# Shaping a minibinder against an acylphosphatase-like protein

The target was an acylphosphatase-like domain-containing protein from Drosophilinae.

Target sequence: MSQELVPYPEPEKIFLIAYEMRVPEGSSAGSLLPLVTLKAEQLKVRGYITQTHCGRKVGGELEGSEVDLNQMVEWLMEKARPKVDDGSSNQKMAEVRFSPRKVQSGAKYDDFFYC

Starting minibinder: SSRAARDLVKALMGKVHTLGATIRLNRGKLSGKQVKEILDAMASIIKKAEKIAAAIPDPKFKKEAQKEVIRYKPVLEFHQRGWKEDQ

The predicted pose of the binder on its target:
Amino acid sequence: MSQELVPYPEPEKIFLIAYEMRVPEGSSAGSLLPLVTLKAEQLKVRGYITQTHCGRKVGGELEGSEVDLNQMVEWLMEKARPKVDDGSSNQKMAEVRFSPRKVQSGAKYDDFFYC
Amino acid sequence: SSRAARDLVKALMGKVHTLGATIRLNRGKLSGKQVKEILDAMASIIKKAEKIAAAIPDPKFKKEAQKEVIRYKPVLEFHQRGWKEDQ
Repeated sequence: MSQELVPYPEPEKIFLIAYEMRVPEGSSAGSLLPLVTLKAEQLKVRGYITQTHCGRKVGGELEGSEVDLNQMVEWLMEKARPKVDDGSSNQKMAEVRFSPRKVQSGAKYDDFFYC
Repeated sequence: SSRAARDLVKALMGKVHTLGATIRLNRGKLSGKQVKEILDAMASIIKKAEKIAAAIPDPKFKKEAQKEVIRYKPVLEFHQRGWKEDQ
């Protein structure tokens, strides 16, 4: 078995994902935007998050390395899951959808922001 | 000057940012018509900023201005989709 050794590290590819998260009725999404922003900063993920006027959707774009985006996506999926005392079936209303990843030739965003 | 034009584009995108935040901070308080008026204002400002950026002679400042517009166009598109889905 042979493994090819790369003499130089390959430049890390930059990926871009769009995402949308449905906020269940009765759930507070007000603190979600700053919380997502903080996590993205911790993971070196760039992009944005915002919320629709009816409050039912939160979403935006994520940009970064494949590893950082995988961690961010996993965290978003866990955060979107509603927390309830009983775990009733109504508690599985949150849904996160992600676009296919697009390879970027350069960074679109310099930071992560919310508005 | 090229620098002044780039700075104007940044200021215009600051207004777009504020309008997007207005939609979010007033959720549940705005009619569909009021949201549409905000979206139209955002689109108008972005269109103006695109024209200003495209006309910048110095390529460094032009690229910086165009990048700022690219940063905020998706924010408008996200809100436009949300508005359309609510119709």

Every structure and every effect on binding described here was computed, not measured in an experiment.

## Helix 1 and the target's C-terminus

The first step was A21Q, which in the model appeared to be neutral for binding. The binder's Ala21, in helix 1, rested against the target's last residue, Cys115, and glutamine did the same. The binder's Trp83 also picked up a contact with target His53, to no net benefit. The starting design remained the running best.

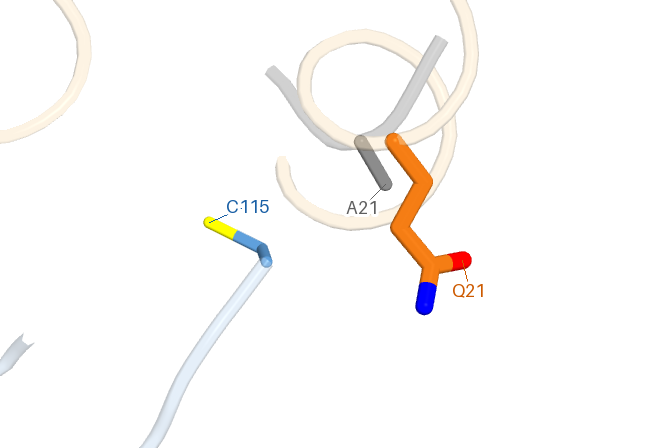
A21Q beside target Cys115, with the old side chain in gray, the new one in orange and the target in blue. Dashes in these pictures mark polar contacts in a single prediction; only those that persist from model to model count as bonds in the text.

## Helix 3 and the target's strands

For the V75T variant, predicted binding deteriorated sharply. Val75, in the binder's helix 3, had nestled against target Tyr48, Phe113 and Cys115, but with threonine the binder could not be placed reliably. The two side chains are nearly the same shape, so the likely cost was burying a hydroxyl in a largely nonpolar patch.

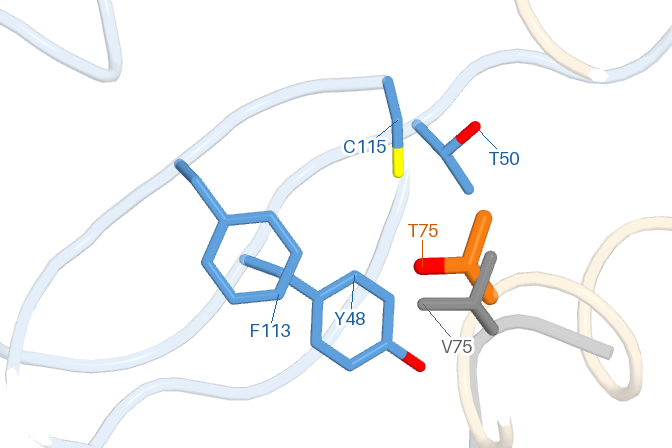
V75T among target Tyr48, Thr50, Phe113 and Cys115.

The F78M variant was predicted to bind less strongly. The binder's Phe78, a turn further along helix 3, had lain across target Thr50, Thr52 and Gly59, whereas methionine gave no dependable model of the complex. Glycine leaves the face of a strand open, and a flat, rigid ring may cover such a spot better than a flexible chain.

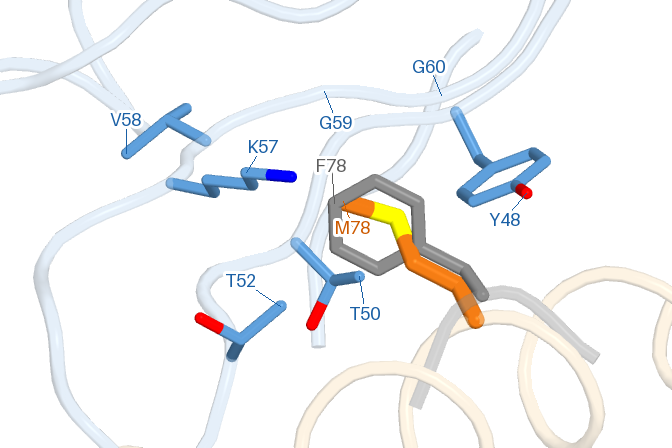
F78M with nearby target residues, including Thr50, Thr52 and Gly59.

## The target's His53 loop

R27E/D86S seemed to enhance computed affinity, and this variant became the running best. In the binder's loop after helix 1, Arg27 had leaned on target Gln51 and His53; glutamate instead hydrogen-bonded to Gln51 and touched Gly55. At the end of helix 3, the binder's Asp86 had hydrogen-bonded to target His53 and contacted Cys54, while serine only grazed His53. The new bond to Gln51 may have helped, but neither change was tested alone.

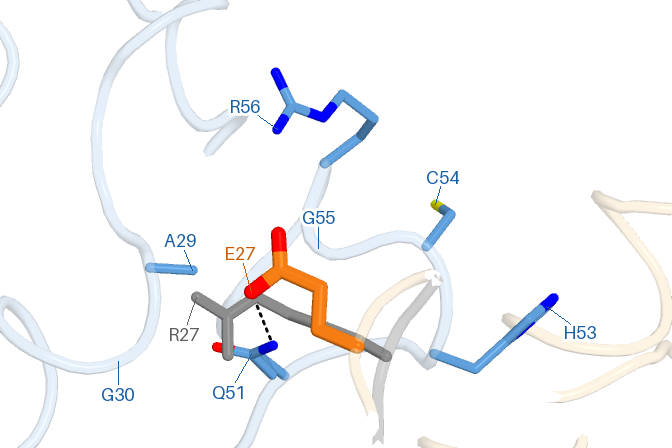
R27E near target Gln51, His53, Cys54, Gly55 and Arg56.

## The strand face and the region around Cys115

In the model, A21I/F78Y appeared to compromise binding severely. The binder's Ala21 had touched target Cys115, and its Phe78 had covered target Thr50, Gln51, Thr52, Val58 and Gly59. The variant had no trustworthy bound arrangement. Either the branched isoleucine or the added hydroxyl could have crowded the interface.

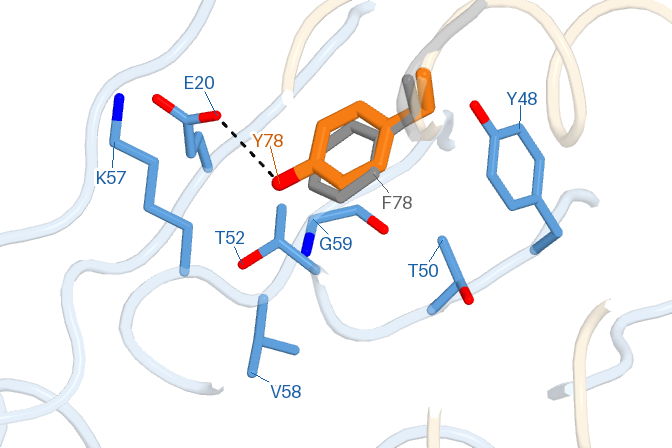
F78Y with nearby target residues, including Thr50, Thr52, Val58 and Gly59.

For the H17F/A21E variant, predicted binding fell steeply. Both helix 1 residues had touched target Cys115, and the binder's His17 had also hydrogen-bonded to the backbone of target Tyr114. No convincing complex emerged afterwards. Phenylalanine cannot supply that bond, and glutamate might be repelled by the carboxylate ending the target chain, so either could have been responsible.

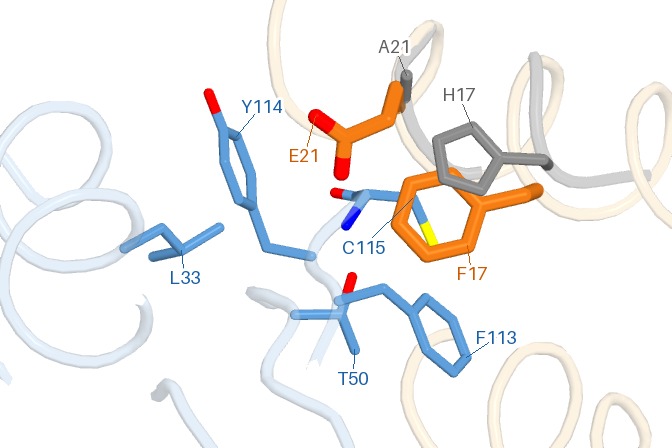
H17F/A21E laid onto the earlier design's pose, near target Phe113, Tyr114 and Cys115.

The R24Q variant was expected to bind less strongly. Arg24, in the binder's helix 1, had stretched along target Leu33, Gln51, Tyr114 and Cys115 and hydrogen-bonded to the Cys115 backbone. The shorter glutamine lost that bond and the Tyr114 contact. A backbone hydrogen bond to target Gln51 and a bond from the binder's Ser86 to target His53 apparently did not compensate.

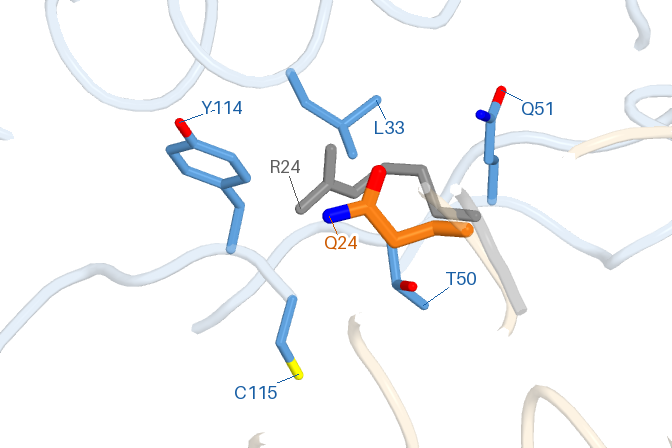
R24Q among target Leu33, Gln51, Tyr114 and Cys115.

Y72F seemed to diminish modelled affinity greatly. The binder's Tyr72, in helix 3, sat against target Phe113, and phenylalanine kept that contact. Elsewhere, the binder's Lys67 settled against target Asp110 and its Ala21 drew away from target Cys115. The hydroxyl evidently mattered, but the contacts did not show why.

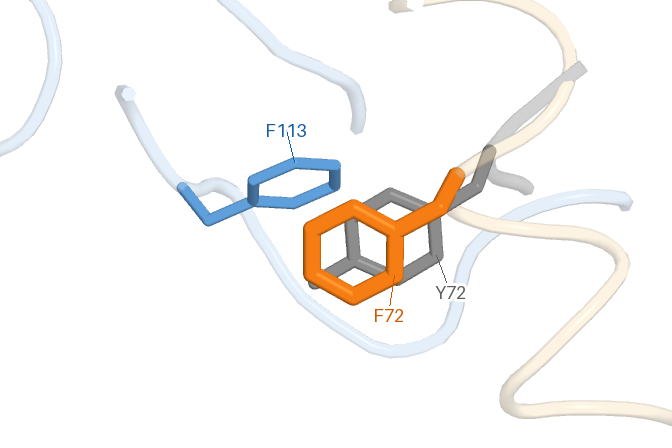
Y72F beside target Phe113.

By the calculation, F78I appeared to weaken binding drastically. The binder's Phe78 had spanned the target surface around Thr50, Thr52 and Gly59, and with isoleucine the binder's placement became uncertain. Together with the methionine result, this suggested that the site needed the ring's shape as well as its hydrophobicity.

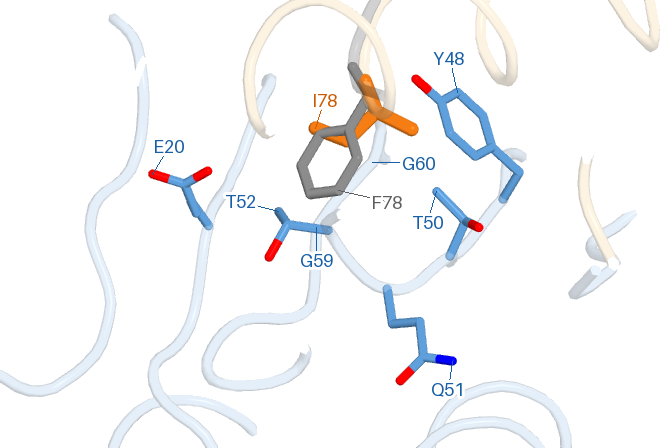
F78I with nearby target residues, including Thr50, Gln51, Thr52 and Gly59.

## Helix 1 between Cys115 and His53

For the G20A variant, predicted binding improved, and the change joined R27E/D86S in the running best. The binder's Gly20 had scarcely reached target Cys115, whereas alanine's methyl group sat against it. The binder's Ser86 also gained a hydrogen bond to target His53. Alanine probably filled a small gap, and it may have steadied helix 1, since it favors helices far more than glycine does.

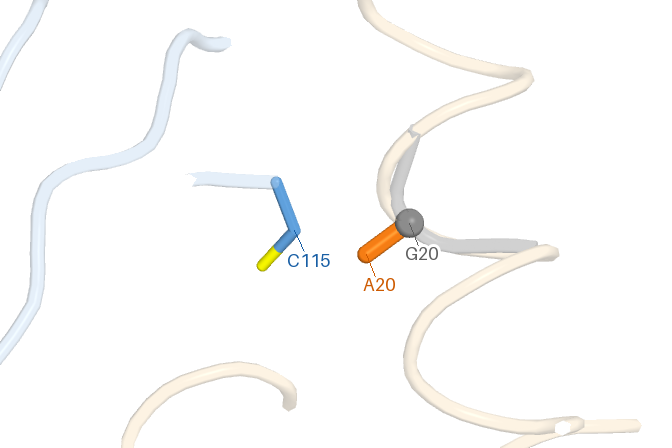
G20A beside target Cys115.

The I23T variant was predicted to bind about as strongly as the running best, and was not kept. Threonine met target His53 as the binder's Ile23 had, although the neighboring Arg24 lost its packing against target Cys115. This helix 1 position seemed to tolerate a smaller, more polar side chain.

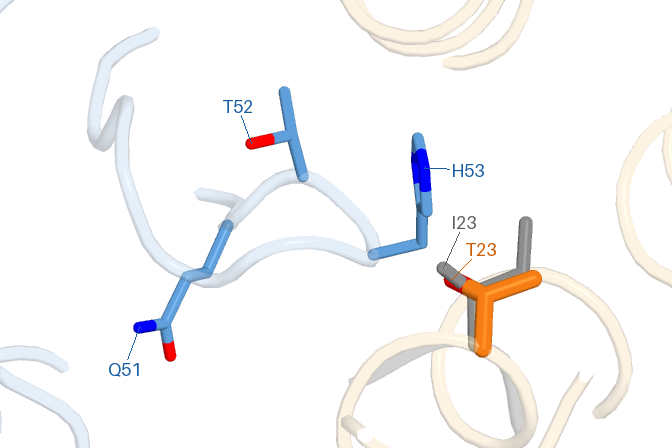
I23T near target Gln51, Thr52 and His53.

## The target's C-terminal segment

R71Y/P74M seemed to reduce computed affinity by a wide margin. In helix 3, the binder's Arg71 had formed a salt bridge with target Asp111. Tyrosine traded this for a hydrogen bond to the backbone of target Asp110 while still touching Tyr109 and Phe113. Methionine preserved the packing and backbone hydrogen bond that the binder's Pro74 had made with target Tyr48.

Over in helix 1, however, His17 lost its bond to target Tyr114, and Arg24 lost its hold on target Cys115. One or both replacements may have shifted the binder enough to loosen these distant contacts.

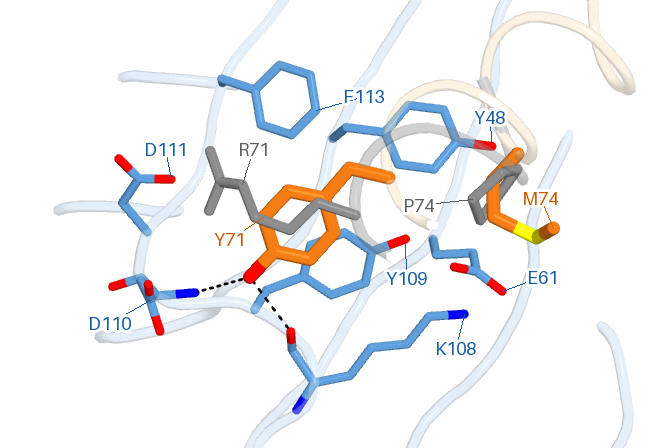
R71Y/P74M near target Tyr48, Tyr109, Asp110, Asp111 and Phe113.

In the model, R24M appeared to compromise binding. Methionine touched the same target residues as the binder's Arg24, but the hydrogen bond to target Cys115 gave way to a backbone bond to Gln51. Other contacts were reshuffled: the gains included a salt bridge from the binder's Glu27 to target Arg56, while the binder's His17, Glu27 and Ser86 lost hydrogen bonds. As with glutamine, the result suggested that arginine's charged, hydrogen-bonding tip mattered.

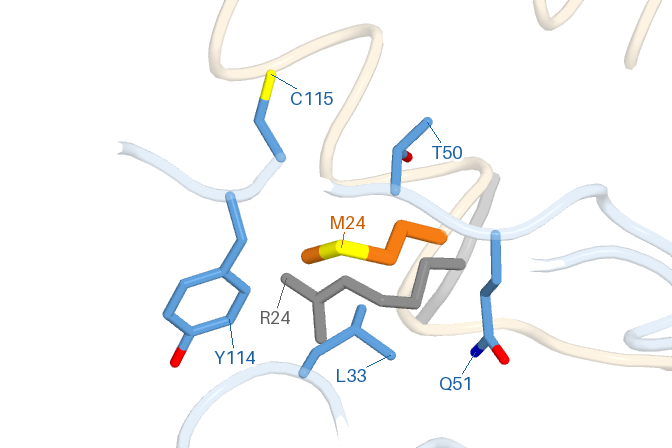
R24M among target Leu33, Gln51, Tyr114 and Cys115.

## Helix 2 and His53

For the G32L variant, predicted binding improved, making it the running best. Gly32, in the binder's helix 2, had made no consistent contact with the target, whereas leucine reached target His53. The added nonpolar contact with that ring, perhaps helped by a more stable helix, seemed to outweigh the lost contact between the binder's Arg24 and target Leu33.

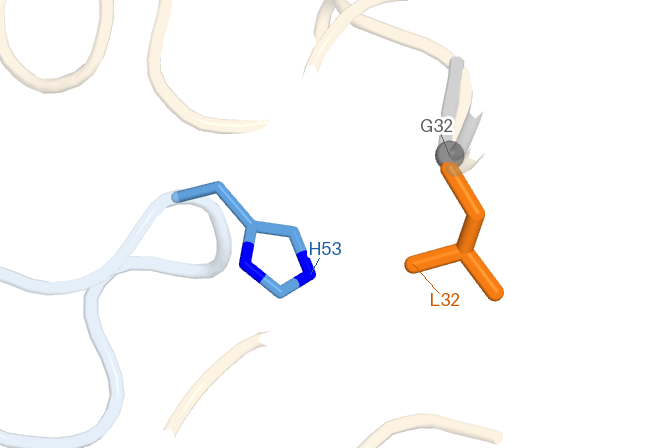
G32L beside target His53.

## Helix 3 and Phe113

The A21Q/R71A variant was expected to bind about as strongly, and the running best stayed as it was. The binder's Ala21 by now only brushed target Cys115, and glutamine made fuller contact. Alanine at binder position 71 still touched target Tyr109 but gave up Phe113 and the Asp111 salt bridge. Meanwhile, the binder's Arg24, Glu27 and Lys67 gained contacts with target Leu33, Arg56 and Lys108, respectively. Either the Asp111 bridge contributed little, or these gains offset its loss.

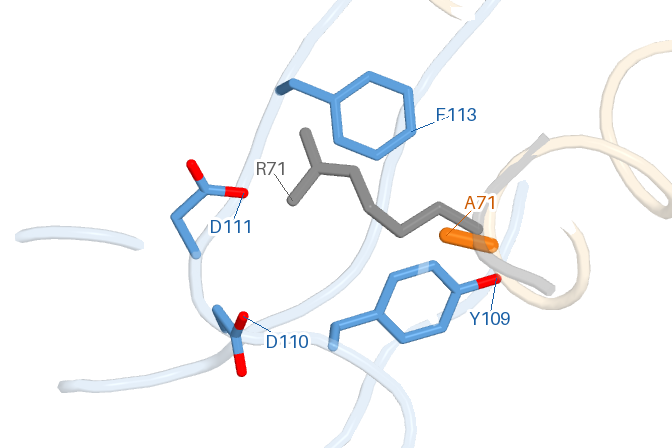
R71A near target Tyr109, Asp110, Asp111 and Phe113.

Y72Q seemed to diminish predicted affinity greatly. The binder's Tyr72 had pressed against target Phe113, which glutamine hardly reached. Since phenylalanine had also fared badly, neither a ring nor a polar group alone appeared sufficient, and the position may need both.

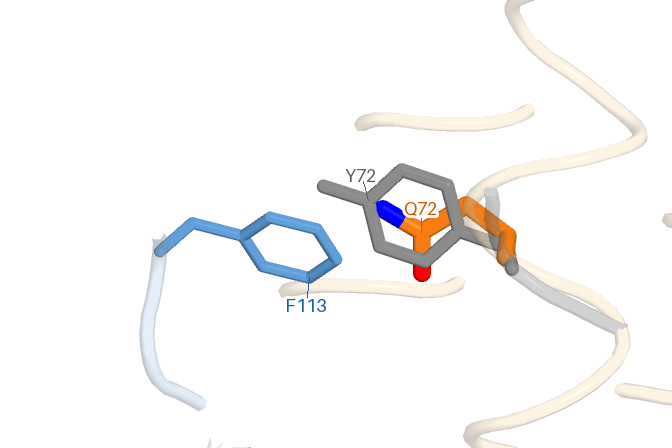
Y72Q beside target Phe113.

## The interface as a whole

The best design overall carried G20A/R27E/G32L/D86S and was predicted to bind far better than the starting minibinder.

Final sequence: SSRAARDLVKALMGKVHTLAATIRLNEGKLSLKQVKEILDAMASIIKKAEKIAAAIPDPKFKKEAQKEVIRYKPVLEFHQRGWKESQ

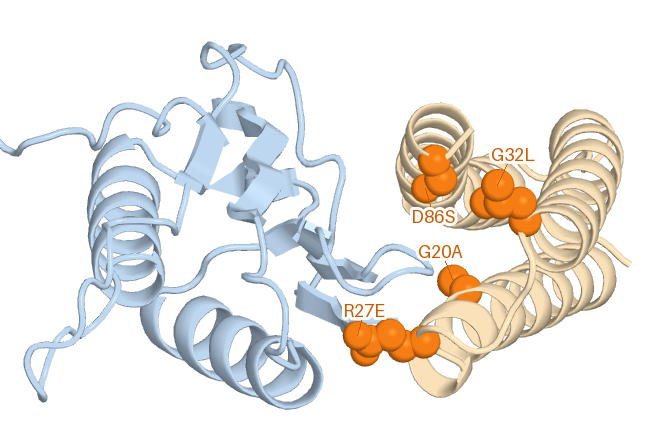
The final complex, with the target in pale blue, the binder in pale orange and side chains that differ from the start as orange spheres.

The predictions favored a binder anchored to the target's strands by helix 3, with valine at position 75 against target Tyr48, Phe113 and Cys115, phenylalanine at 78 over target Thr50, Thr52 and Gly59, and tyrosine at 72 against target Phe113. Around the target's C-terminus, they favored alanine at binder position 20 and the long, charged arginine at 24. Histidine at 17 also looked worth keeping, though it was only replaced alongside another change.

Around the target's His53 loop, the models preferred leucine to glycine at binder position 32, along with the pairing of Glu27 and Ser86. They left some freedom elsewhere in the binder, accepting threonine at 23, glutamine at 21 and, in that glutamine's company, alanine at 71.

They argued against a polar side chain at binder position 75, a nonaromatic one at 78, an uncharged one at 24, and removing either the hydroxyl or the ring at 72. The combinations A21I/F78Y, H17F/A21E and R71Y/P74M were also strongly disfavored. Even conservative changes at the anchors were costly in the models, while the predicted gains came from replacing helical glycines near the target and adjusting polar contacts around its His53 loop.